Client: The target is UPF0292 protein SAMN04488587_0347, from Methanosarcinales.

Target sequence: MGWLFRFEFQYSILMSEHEQTGNVPVGRPHLKAPIFVYQRKLERIEELIDEMLECSNKGDLIVVEGKRDVISLRKLGFHGAIELATHRPLTEVSARIVNTGKRVIILTDWDRRGDLLASKISEDLRYFGIDVDMYMRERLSSMVKKEIKDVESLYSYVTKLRKIAGSSHQAV

Starting minibinder: SVDEILKKLFNELEEEIKKLEKAKDAGDDSESGKERIHDLKTEIIRLVLELKHLKDDNDATDKEKARYKRLYKEAMKALQ

Backbone model:
Amino acid sequence: MGWLFRFEFQYSILMSEHEQTGNVPVGRPHLKAPIFVYQRKLERIEELIDEMLECSNKGDLIVVEGKRDVISLRKLGFHGAIELATHRPLTEVSARIVNTGKRVIILTDWDRRGDLLASKISEDLRYFGIDVDMYMRERLSSMVKKEIKDVESLYSYVTKLRKIAGSSHQAV
Amino acid sequence: SVDEILKKLFNELEEEIKKLEKAKDAGDDSESGKERIHDLKTEIIRLVLELKHLKDDNDATDKEKARYKRLYKEAMKALQ
């Protein structure tokens, strides 16, 4: 309840000191918010990534737009099945996915095209009774859409947050 | 007609499944037979989706949508 007010107050003090001196404090990056904000954001994103990893490890199929999205997910530790939503007609993409029989997580880009792909593929899959998760994409995009537009950028963004947060538990 | 095309596809799939089952009972566990069944299933699913999309474009009625859902269930039963 009062943590937002404390946070805004703490941030205001920090920015005021920076502006007065004209110099960046030694060892402190130029940040738009206190480090605590980035730490909380990283915790929320990593929790969601861990939820998706658990699903993928149980055999759920992840759908992304392109090979660079696959690379980003592999770097984040996803080793399960991933299907591409592009470079084929949508009926062929949907049919291939239905034939796996797997539960599906859709992670297309959170732009106009990616929204359309997610909607159309989801409709096709549900027509055949496939269990489709659209909420992980919505949750992820709500956390990151102002910074990145796709899964392709997710690994780099998480890596950047880890450096800002000073989290040594990411050392592997 | 659309019904005739789908009926032919169902019959083709059933025949290929029966061929695979007979081969399996005779001790022939060929990957090519499994791959053929997989491709036929994908083709049937793809064609059903194309038909659904065509009907959705103009004038699919609730009755037509129910018919396509019934054909889907018959296809999935045959794929078991």
């Amino acid at each position: 309840m009062g943590w937002l007010f404390r946070f805004e107050f703490q941030y205001s003090i920090l920015m005021s000191e920076h502006e007065q001196t004209g110099n960046v404090p030694v060892g402190r990056p130029h940040l738009k918010a206190p480090i605590f904000v980035y730490q909380r954001k990283l915790e929320r994103i990593e929790e969601l990534i861990d939820e998706m990893l658990e699903c993928s490890n149980k055999g759920d199929l992840i759908v992304v737009e392109g090979k660079r999205d696959v690379i980003s997910l592999r770097k984040l530790g996803f080793h399960g099945a991933i299907e591409l939503a592009t470079h084929r007609p949508l009926t062929e993409v949907s049919a291939r996915i239905v034939n796996t029989g797997k539960r599906v997580i859709i992670l297309t880009d959170w732009d106009r095209r990616g929204d359309l792909l997610a909607s159309k593929i989801s409709e096709d899959l549900r027509y055949f009774g496939i269990d489709v998760d659209m909420y992980m994409r919505e949750r992820l995009s709500s956390m990151v859409k102002k910074e990145i537009k796709d899964v392709e950028s997710l690994y780099s963004y998480v890596t950047k947050l880890r450096k800002i947060a000073g989290s040594s538990h990411q050392a592997v | 007609s659309v019904d005739e095309i789908l009926k032919k596809l169902f019959n083709e799939l059933e025949e290929e499944i029966k061929k695979l089952e007979k081969a399996k009972d005779a001790g022939d566990d060929s990957e090519s037979g499994k791959e053929r069944i997989h491709d036929l299933k994908t083709e049937i699913i793809r064609l059903v989706l194309e038909l659904k999309h065509l009907k959705d474009d103009n004038d699919a009625t609730d009755k037509e949508k129910a018919r396509y859902k019934r054909l889907y269930k018959e296809a999935m039963k045959a794929l078991q």

Consultant: Every structure and outcome discussed here is a computed prediction, not a measurement.

Client: What happens in the first trial, with binder mutations L49K, K52T and Y68G?

Consultant: It ranks far worse. In the parent sequence, meaning the best design so far, L49 on helix 2 nestles among target T91, S94, A95, D124 and F128, while binder K52 forms a salt bridge with target E123. The variant has no reliable bound structure. Burying lysine's charge may be responsible, though threonine cannot keep the salt bridge and glycine could weaken helix 3.

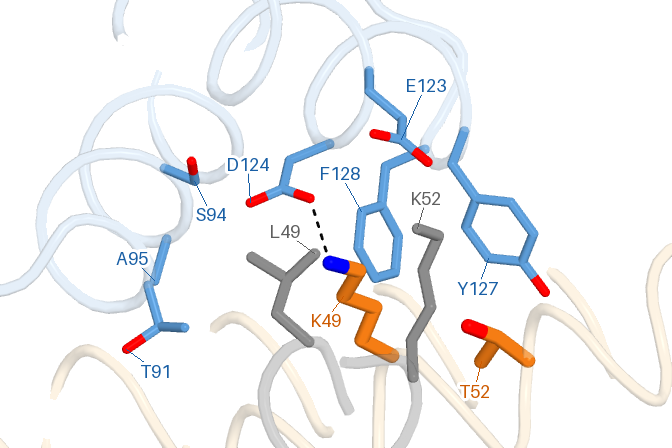
L49K and K52T, with old side chains gray, new ones orange, and target T91, S94, A95, E123, D124, Y127 and F128 blue. The close-ups each come from a single predicted structure, whose polar contacts are dashed; the description keeps to bonds found in a majority of the models.

Client: How about H38N, V48M and K65L?

Consultant: The predicted effect is essentially neutral, so the parent sequence stays. Binder H38 hydrogen-bonds to target N99, whereas asparagine only grazes it. Methionine at 48 rests against target F128 as valine does, and position 65 makes no lasting contact either way. These positions seem to have some latitude.

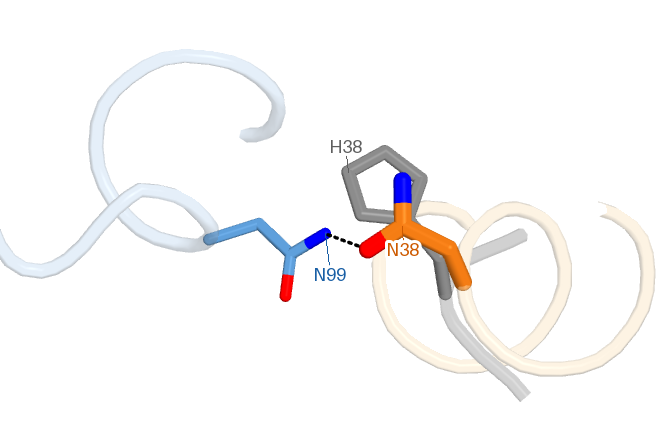
H38N beside target N99.

Client: And L49E, E50K and K69R?

Consultant: This trial ranks far worse. The parent's E50 hydrogen-bonds to target T91, beside the L49 site, but the variant cannot be placed with confidence. Glutamate at 49 would put a negative charge against target F128 and near acidic D124, a likely mismatch.

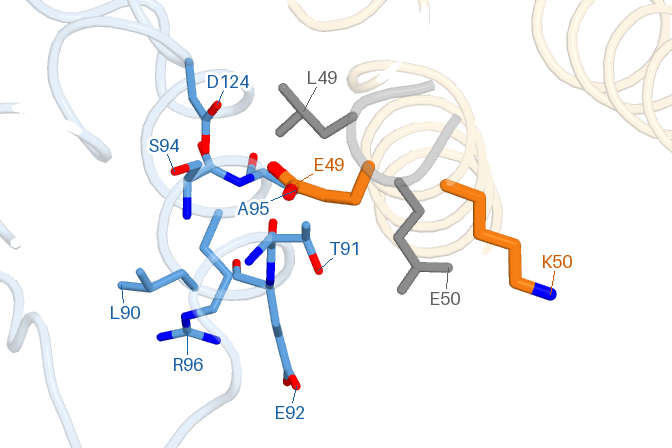
L49E and E50K overlaid on the parent's pose, near target T91, S94, A95 and D124.

Client: What do K41S, L49P and E50R do?

Consultant: Their predicted effect is strongly negative, and no dependable complex emerges. Binder K41 only brushes target N99, so it has little contact to lose. Proline is a likelier cause, since it removes leucine's packing and breaks the backbone hydrogen bonding of helix 2.

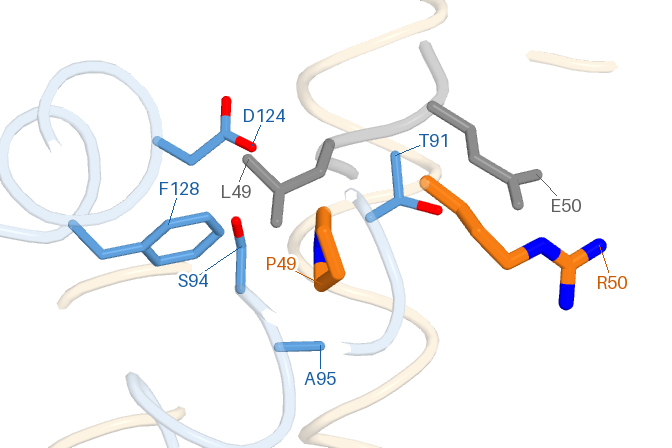
L49P and E50R overlaid on the parent's pose, with target T91, S94, A95, D124 and F128.

Client: What about L49R, D56A and K69H?

Consultant: The design ranks far worse, with its placement uncertain. Removing binder D56 should ease repulsion from target E123, but any benefit is outweighed, probably by forcing a large, charged arginine into leucine's site.

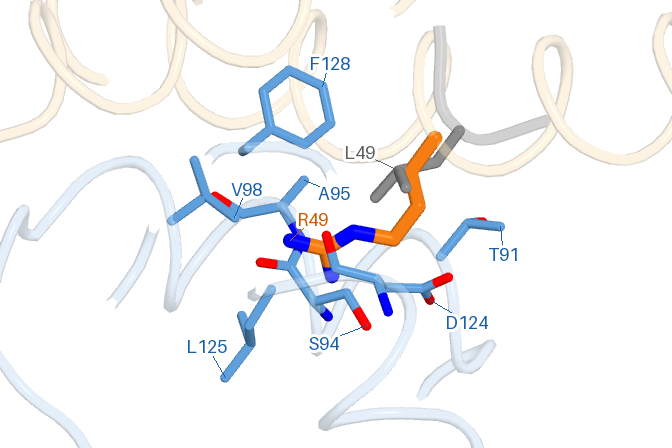
L49R overlaid on the parent's pose, among target T91, S94, A95, D124 and F128.

Client: How do I45Q, L49S and K52R fare?

Consultant: They rank far worse. Binder I45 sits one helical turn from L49, against target A95, V98, N99 and F128. Making both positions polar plausibly strips the interface of its hydrophobic center, although there is no trustworthy structure to confirm that.

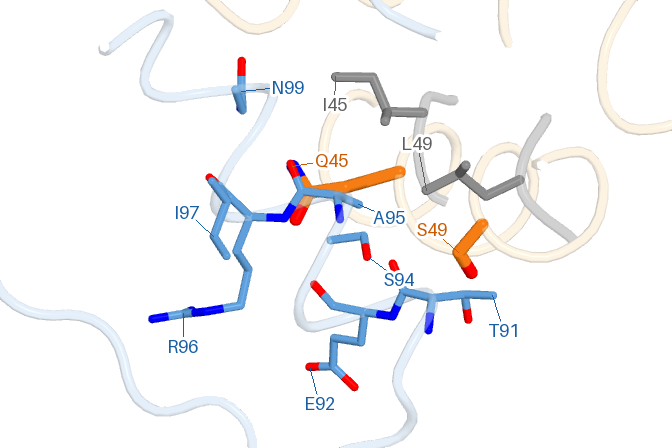
L49S and I45Q overlaid on the parent's pose, near target T91, S94, A95 and N99.

Client: And the trial with H38N, I45Y and D56E?

Consultant: The predicted effect is negative. Tyrosine touches the same target residues as isoleucine, and binder E56 remains near the like charge of target E123. Binder N38 keeps only the backbone hydrogen bond to target N99, while binder K52 gains a salt bridge to target D124. Tyrosine's bulk may fit less well, but the contacts don't settle the cause.

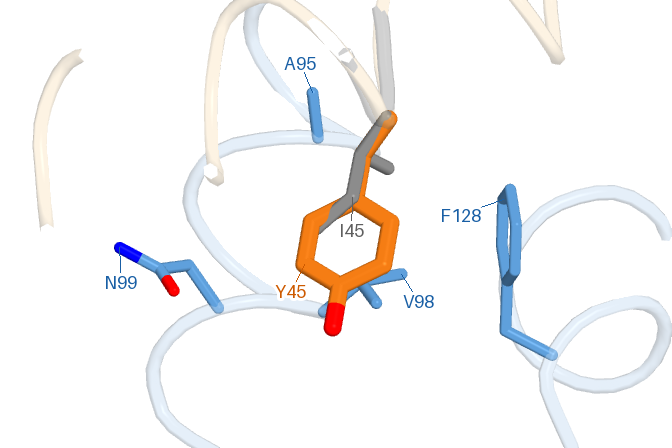
I45Y against target A95, V98, N99 and F128.

Client: What comes of I45L, L49Q and K65R?

Consultant: This variant ranks far worse and finds no convincing position on the target. The mutations at 45 and 65 are conservative, which casts suspicion on glutamine at 49. Even an uncharged polar group may be a poor substitute for leucine against target F128.

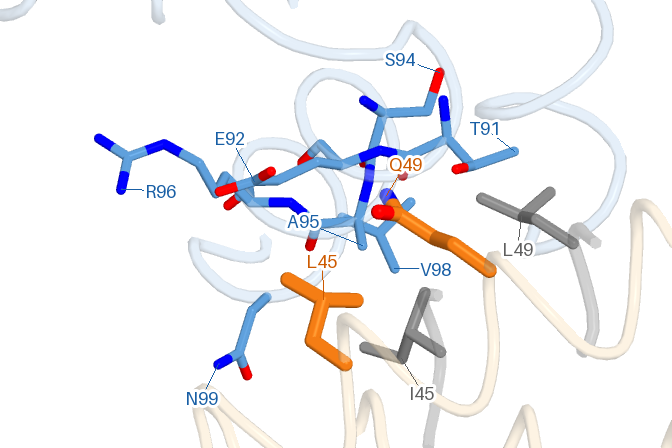
L49Q and I45L overlaid on the parent's pose, near target T91, S94, A95, V98 and N99.

Client: How about L49K, K52N and Y68M?

Consultant: Again the predicted effect is strongly negative, with no reliable complex. Methionine suits a helix, so the earlier glycine at 68 is not needed for such a drop. Both trials put lysine at 49 and remove the salt bridge to target E123, and those effects cannot be separated.

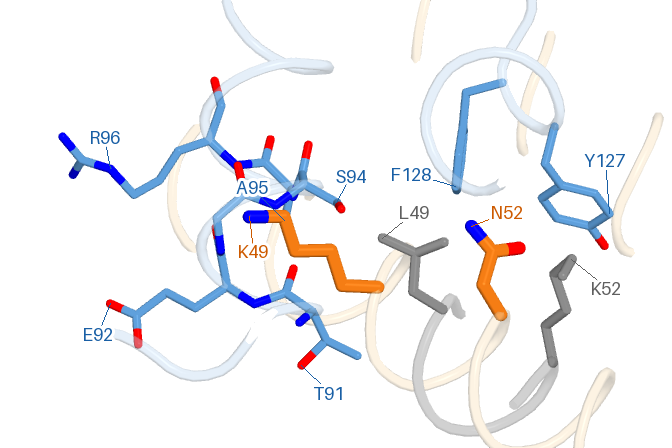
L49K and K52N overlaid on the parent's pose, near target T91, S94, A95, Y127 and F128.

Client: What happens with R46I, E50S and K52Y?

Consultant: The design ranks far better and becomes the parent sequence. At 46, isoleucine lies against target E92 and A95, where arginine meets T91 and E92. Serine at 50 gives up the hydrogen bond to target T91. Tyrosine at 52 trades the salt bridge for a hydrogen bond and packing with target E123, and still touches Y127.

Elsewhere, binder Y68 gains a hydrogen bond to target Y127, and binder T42 loses contact with target R96. Removing glutamate near an acidic stretch of the target may help, but no mutation is isolated here.

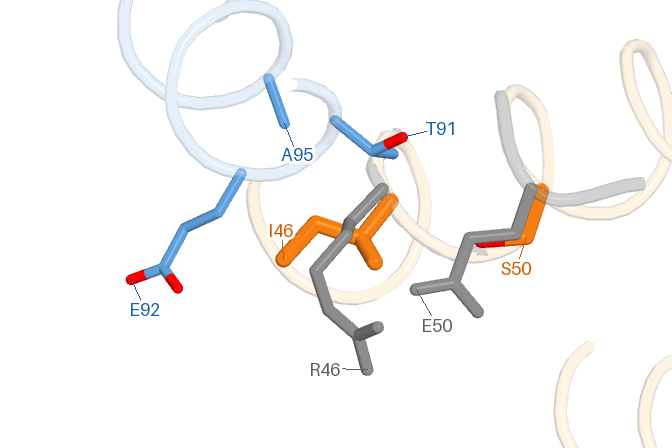
R46I and E50S with target T91, E92 and A95.

Client: On that parent, what do T42D, L49M and Y72V do?

Consultant: They rank far worse. Aspartate at 42 keeps the hydrogen bond to target N99, and methionine keeps leucine's neighbors. The visible loss is on helix 3, where Y72 leans on target Y127 and valine scarcely reaches it. That aromatic contact may matter, as may the added charge or methionine's different shape.

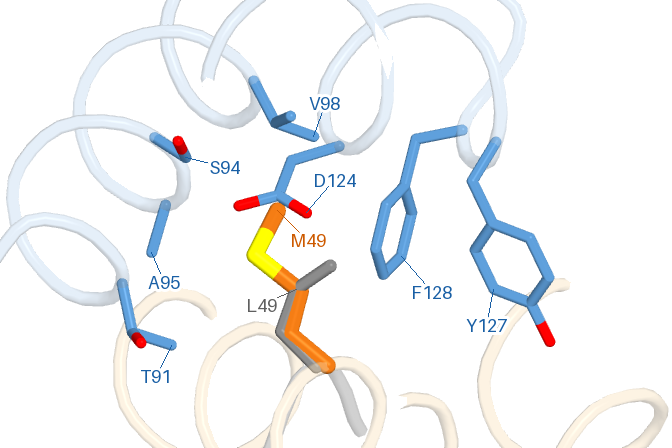
L49M among target T91, S94, D124 and F128.

Client: And H38S, I46R and Y52K?

Consultant: The predicted effect is positive, and this becomes the parent sequence, with S50 retained. Two mutations are reversions: R46 again lies against target T91 and E92, and K52 recovers its salt bridge to target E123. Serine at 38 preserves histidine's hydrogen bonding to target N99, and binder T42 regains target R96. So the earlier improvement does not appear to require I46 or Y52.

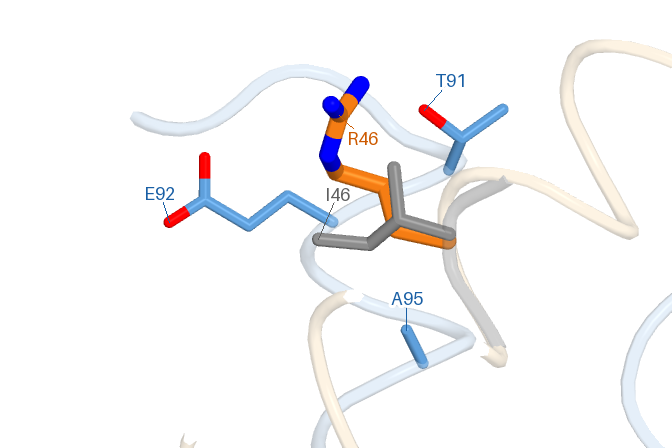
I46R beside target T91, E92 and A95.

Client: How does the trial with I45H, R46V and H53K go?

Consultant: It ranks worse. Histidine at 45 keeps isoleucine's partners but is more polar, valine at 46 only skims the target, and binder L49 loses target S94. Lysine at 53 replaces a hydrogen bond to target D124 with a salt bridge and adds a hydrogen bond to T91, apparently too little to offset the poorer packing.

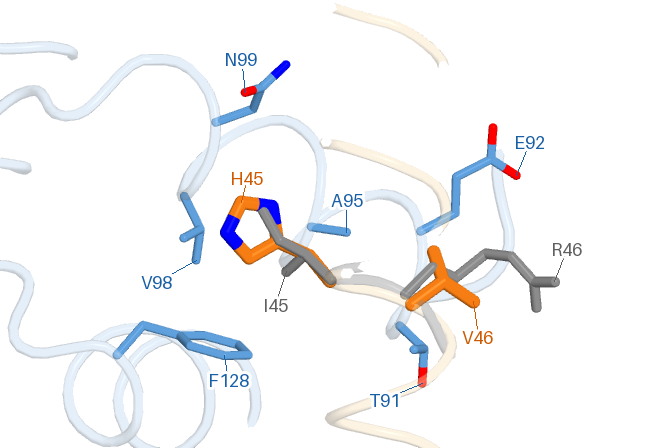
I45H and R46V with target T91, E92, A95, V98, N99 and F128.

Client: What about I45M, Y72F and M76I?

Consultant: Together they have a negative predicted effect. Position 45 keeps its neighbors, 72 still meets target Y127, and 76 still meets target F128, so the contacts don't explain it. Precise shape may matter beyond hydrophobicity.

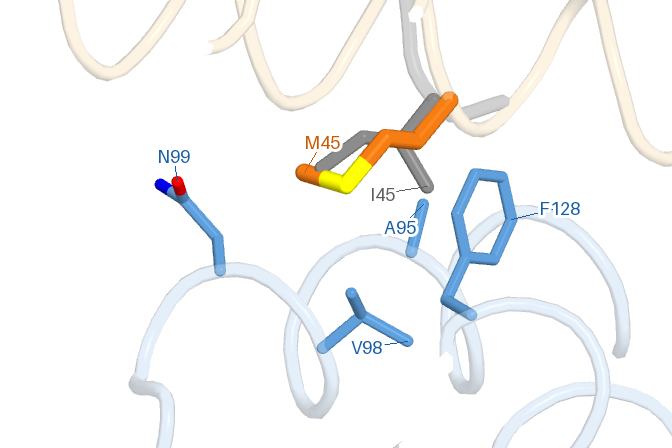
I45M against target A95, V98, N99 and F128.

Client: And E31P, E35Q and T42I?

Consultant: The ranking is about unchanged, and the parent sequence stays. Positions 31 and 35 have no persistent target contact. Isoleucine at 42 still touches target A95 and R96 but swaps threonine's hydrogen bond to N99 for packing, while binder S38 loses its backbone hydrogen bond there. Nonpolar contact may compensate.

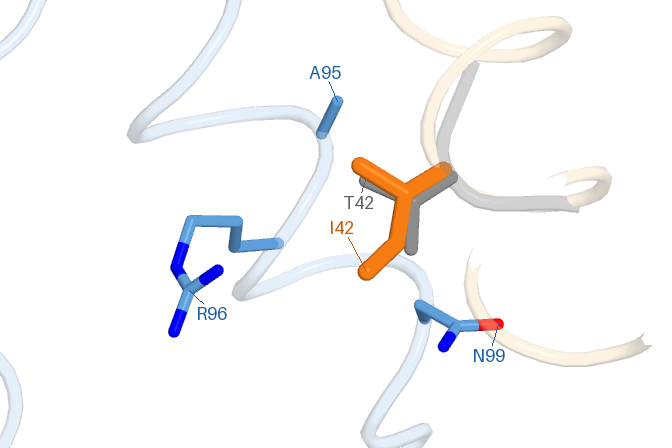
T42I beside target A95, R96 and N99.

Client: What is the result of K41R, R46P and Y68E?

Consultant: The variant ranks far worse, with no credible bound arrangement. Proline probably distorts helix 2 where R46 meets target T91 and E92, and glutamate removes the tyrosine that hydrogen-bonds to target Y127. Either could contribute.

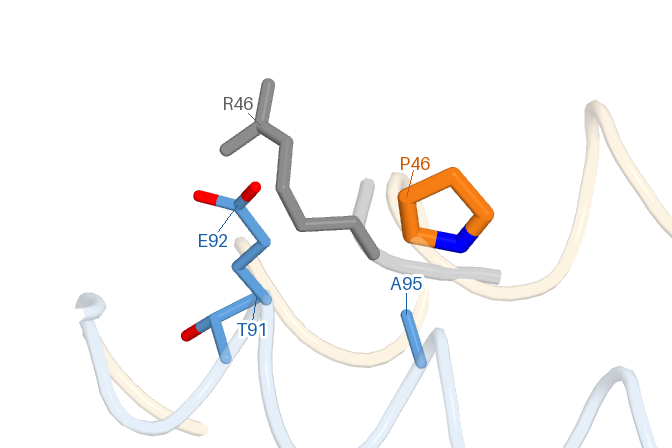
R46P with target T91, E92 and A95.

Client: Which design is best overall?

Consultant: The one from the H38S, I46R and Y52K trial. It differs from the start only by H38S and E50S, yet ranks far better, and its predicted interface is confident.

Its sequence: SVDEILKKLFNELEEEIKKLEKAKDAGDDSESGKERISDLKTEIIRLVLSLKHLKDDNDATDKEKARYKRLYKEAMKALQ

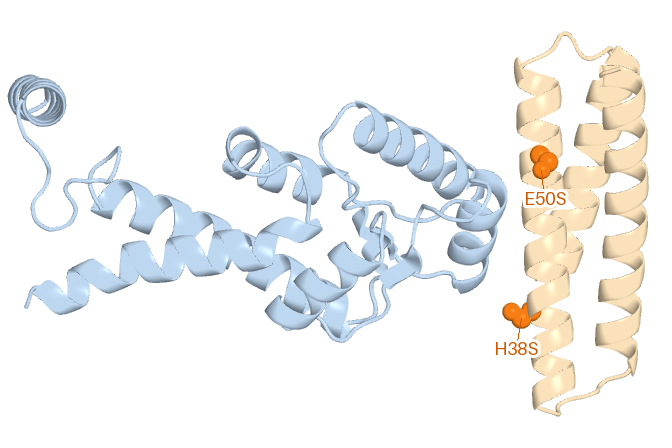
The final complex, with the target pale blue, the binder pale orange, and side chains that differ from the start as orange spheres.

Client: What does this target want from a binder?

Consultant: The predictions favor a hydrophobic center on helix 2, with I45, L49 and valine or methionine at 48 gathered around target F128. Every trial replacing I45 or L49 ranks worse, though always alongside other mutations.

Around that center, they favor serine at 38 and 50 together, threonine or isoleucine at 42, R46 against target E92, and K52 and H53 facing the target's acidic E123 and D124. Isoleucine at 46 and tyrosine at 52 also appear compatible. On helix 3, tyrosines at 68 and 72 engage target Y127, and M76 covers target F128.

The predictions argue against charged or polar residues at 45 and 49, proline within the contacting stretch of helix 2, and, more tentatively, losing the aromatic side chains on helix 3.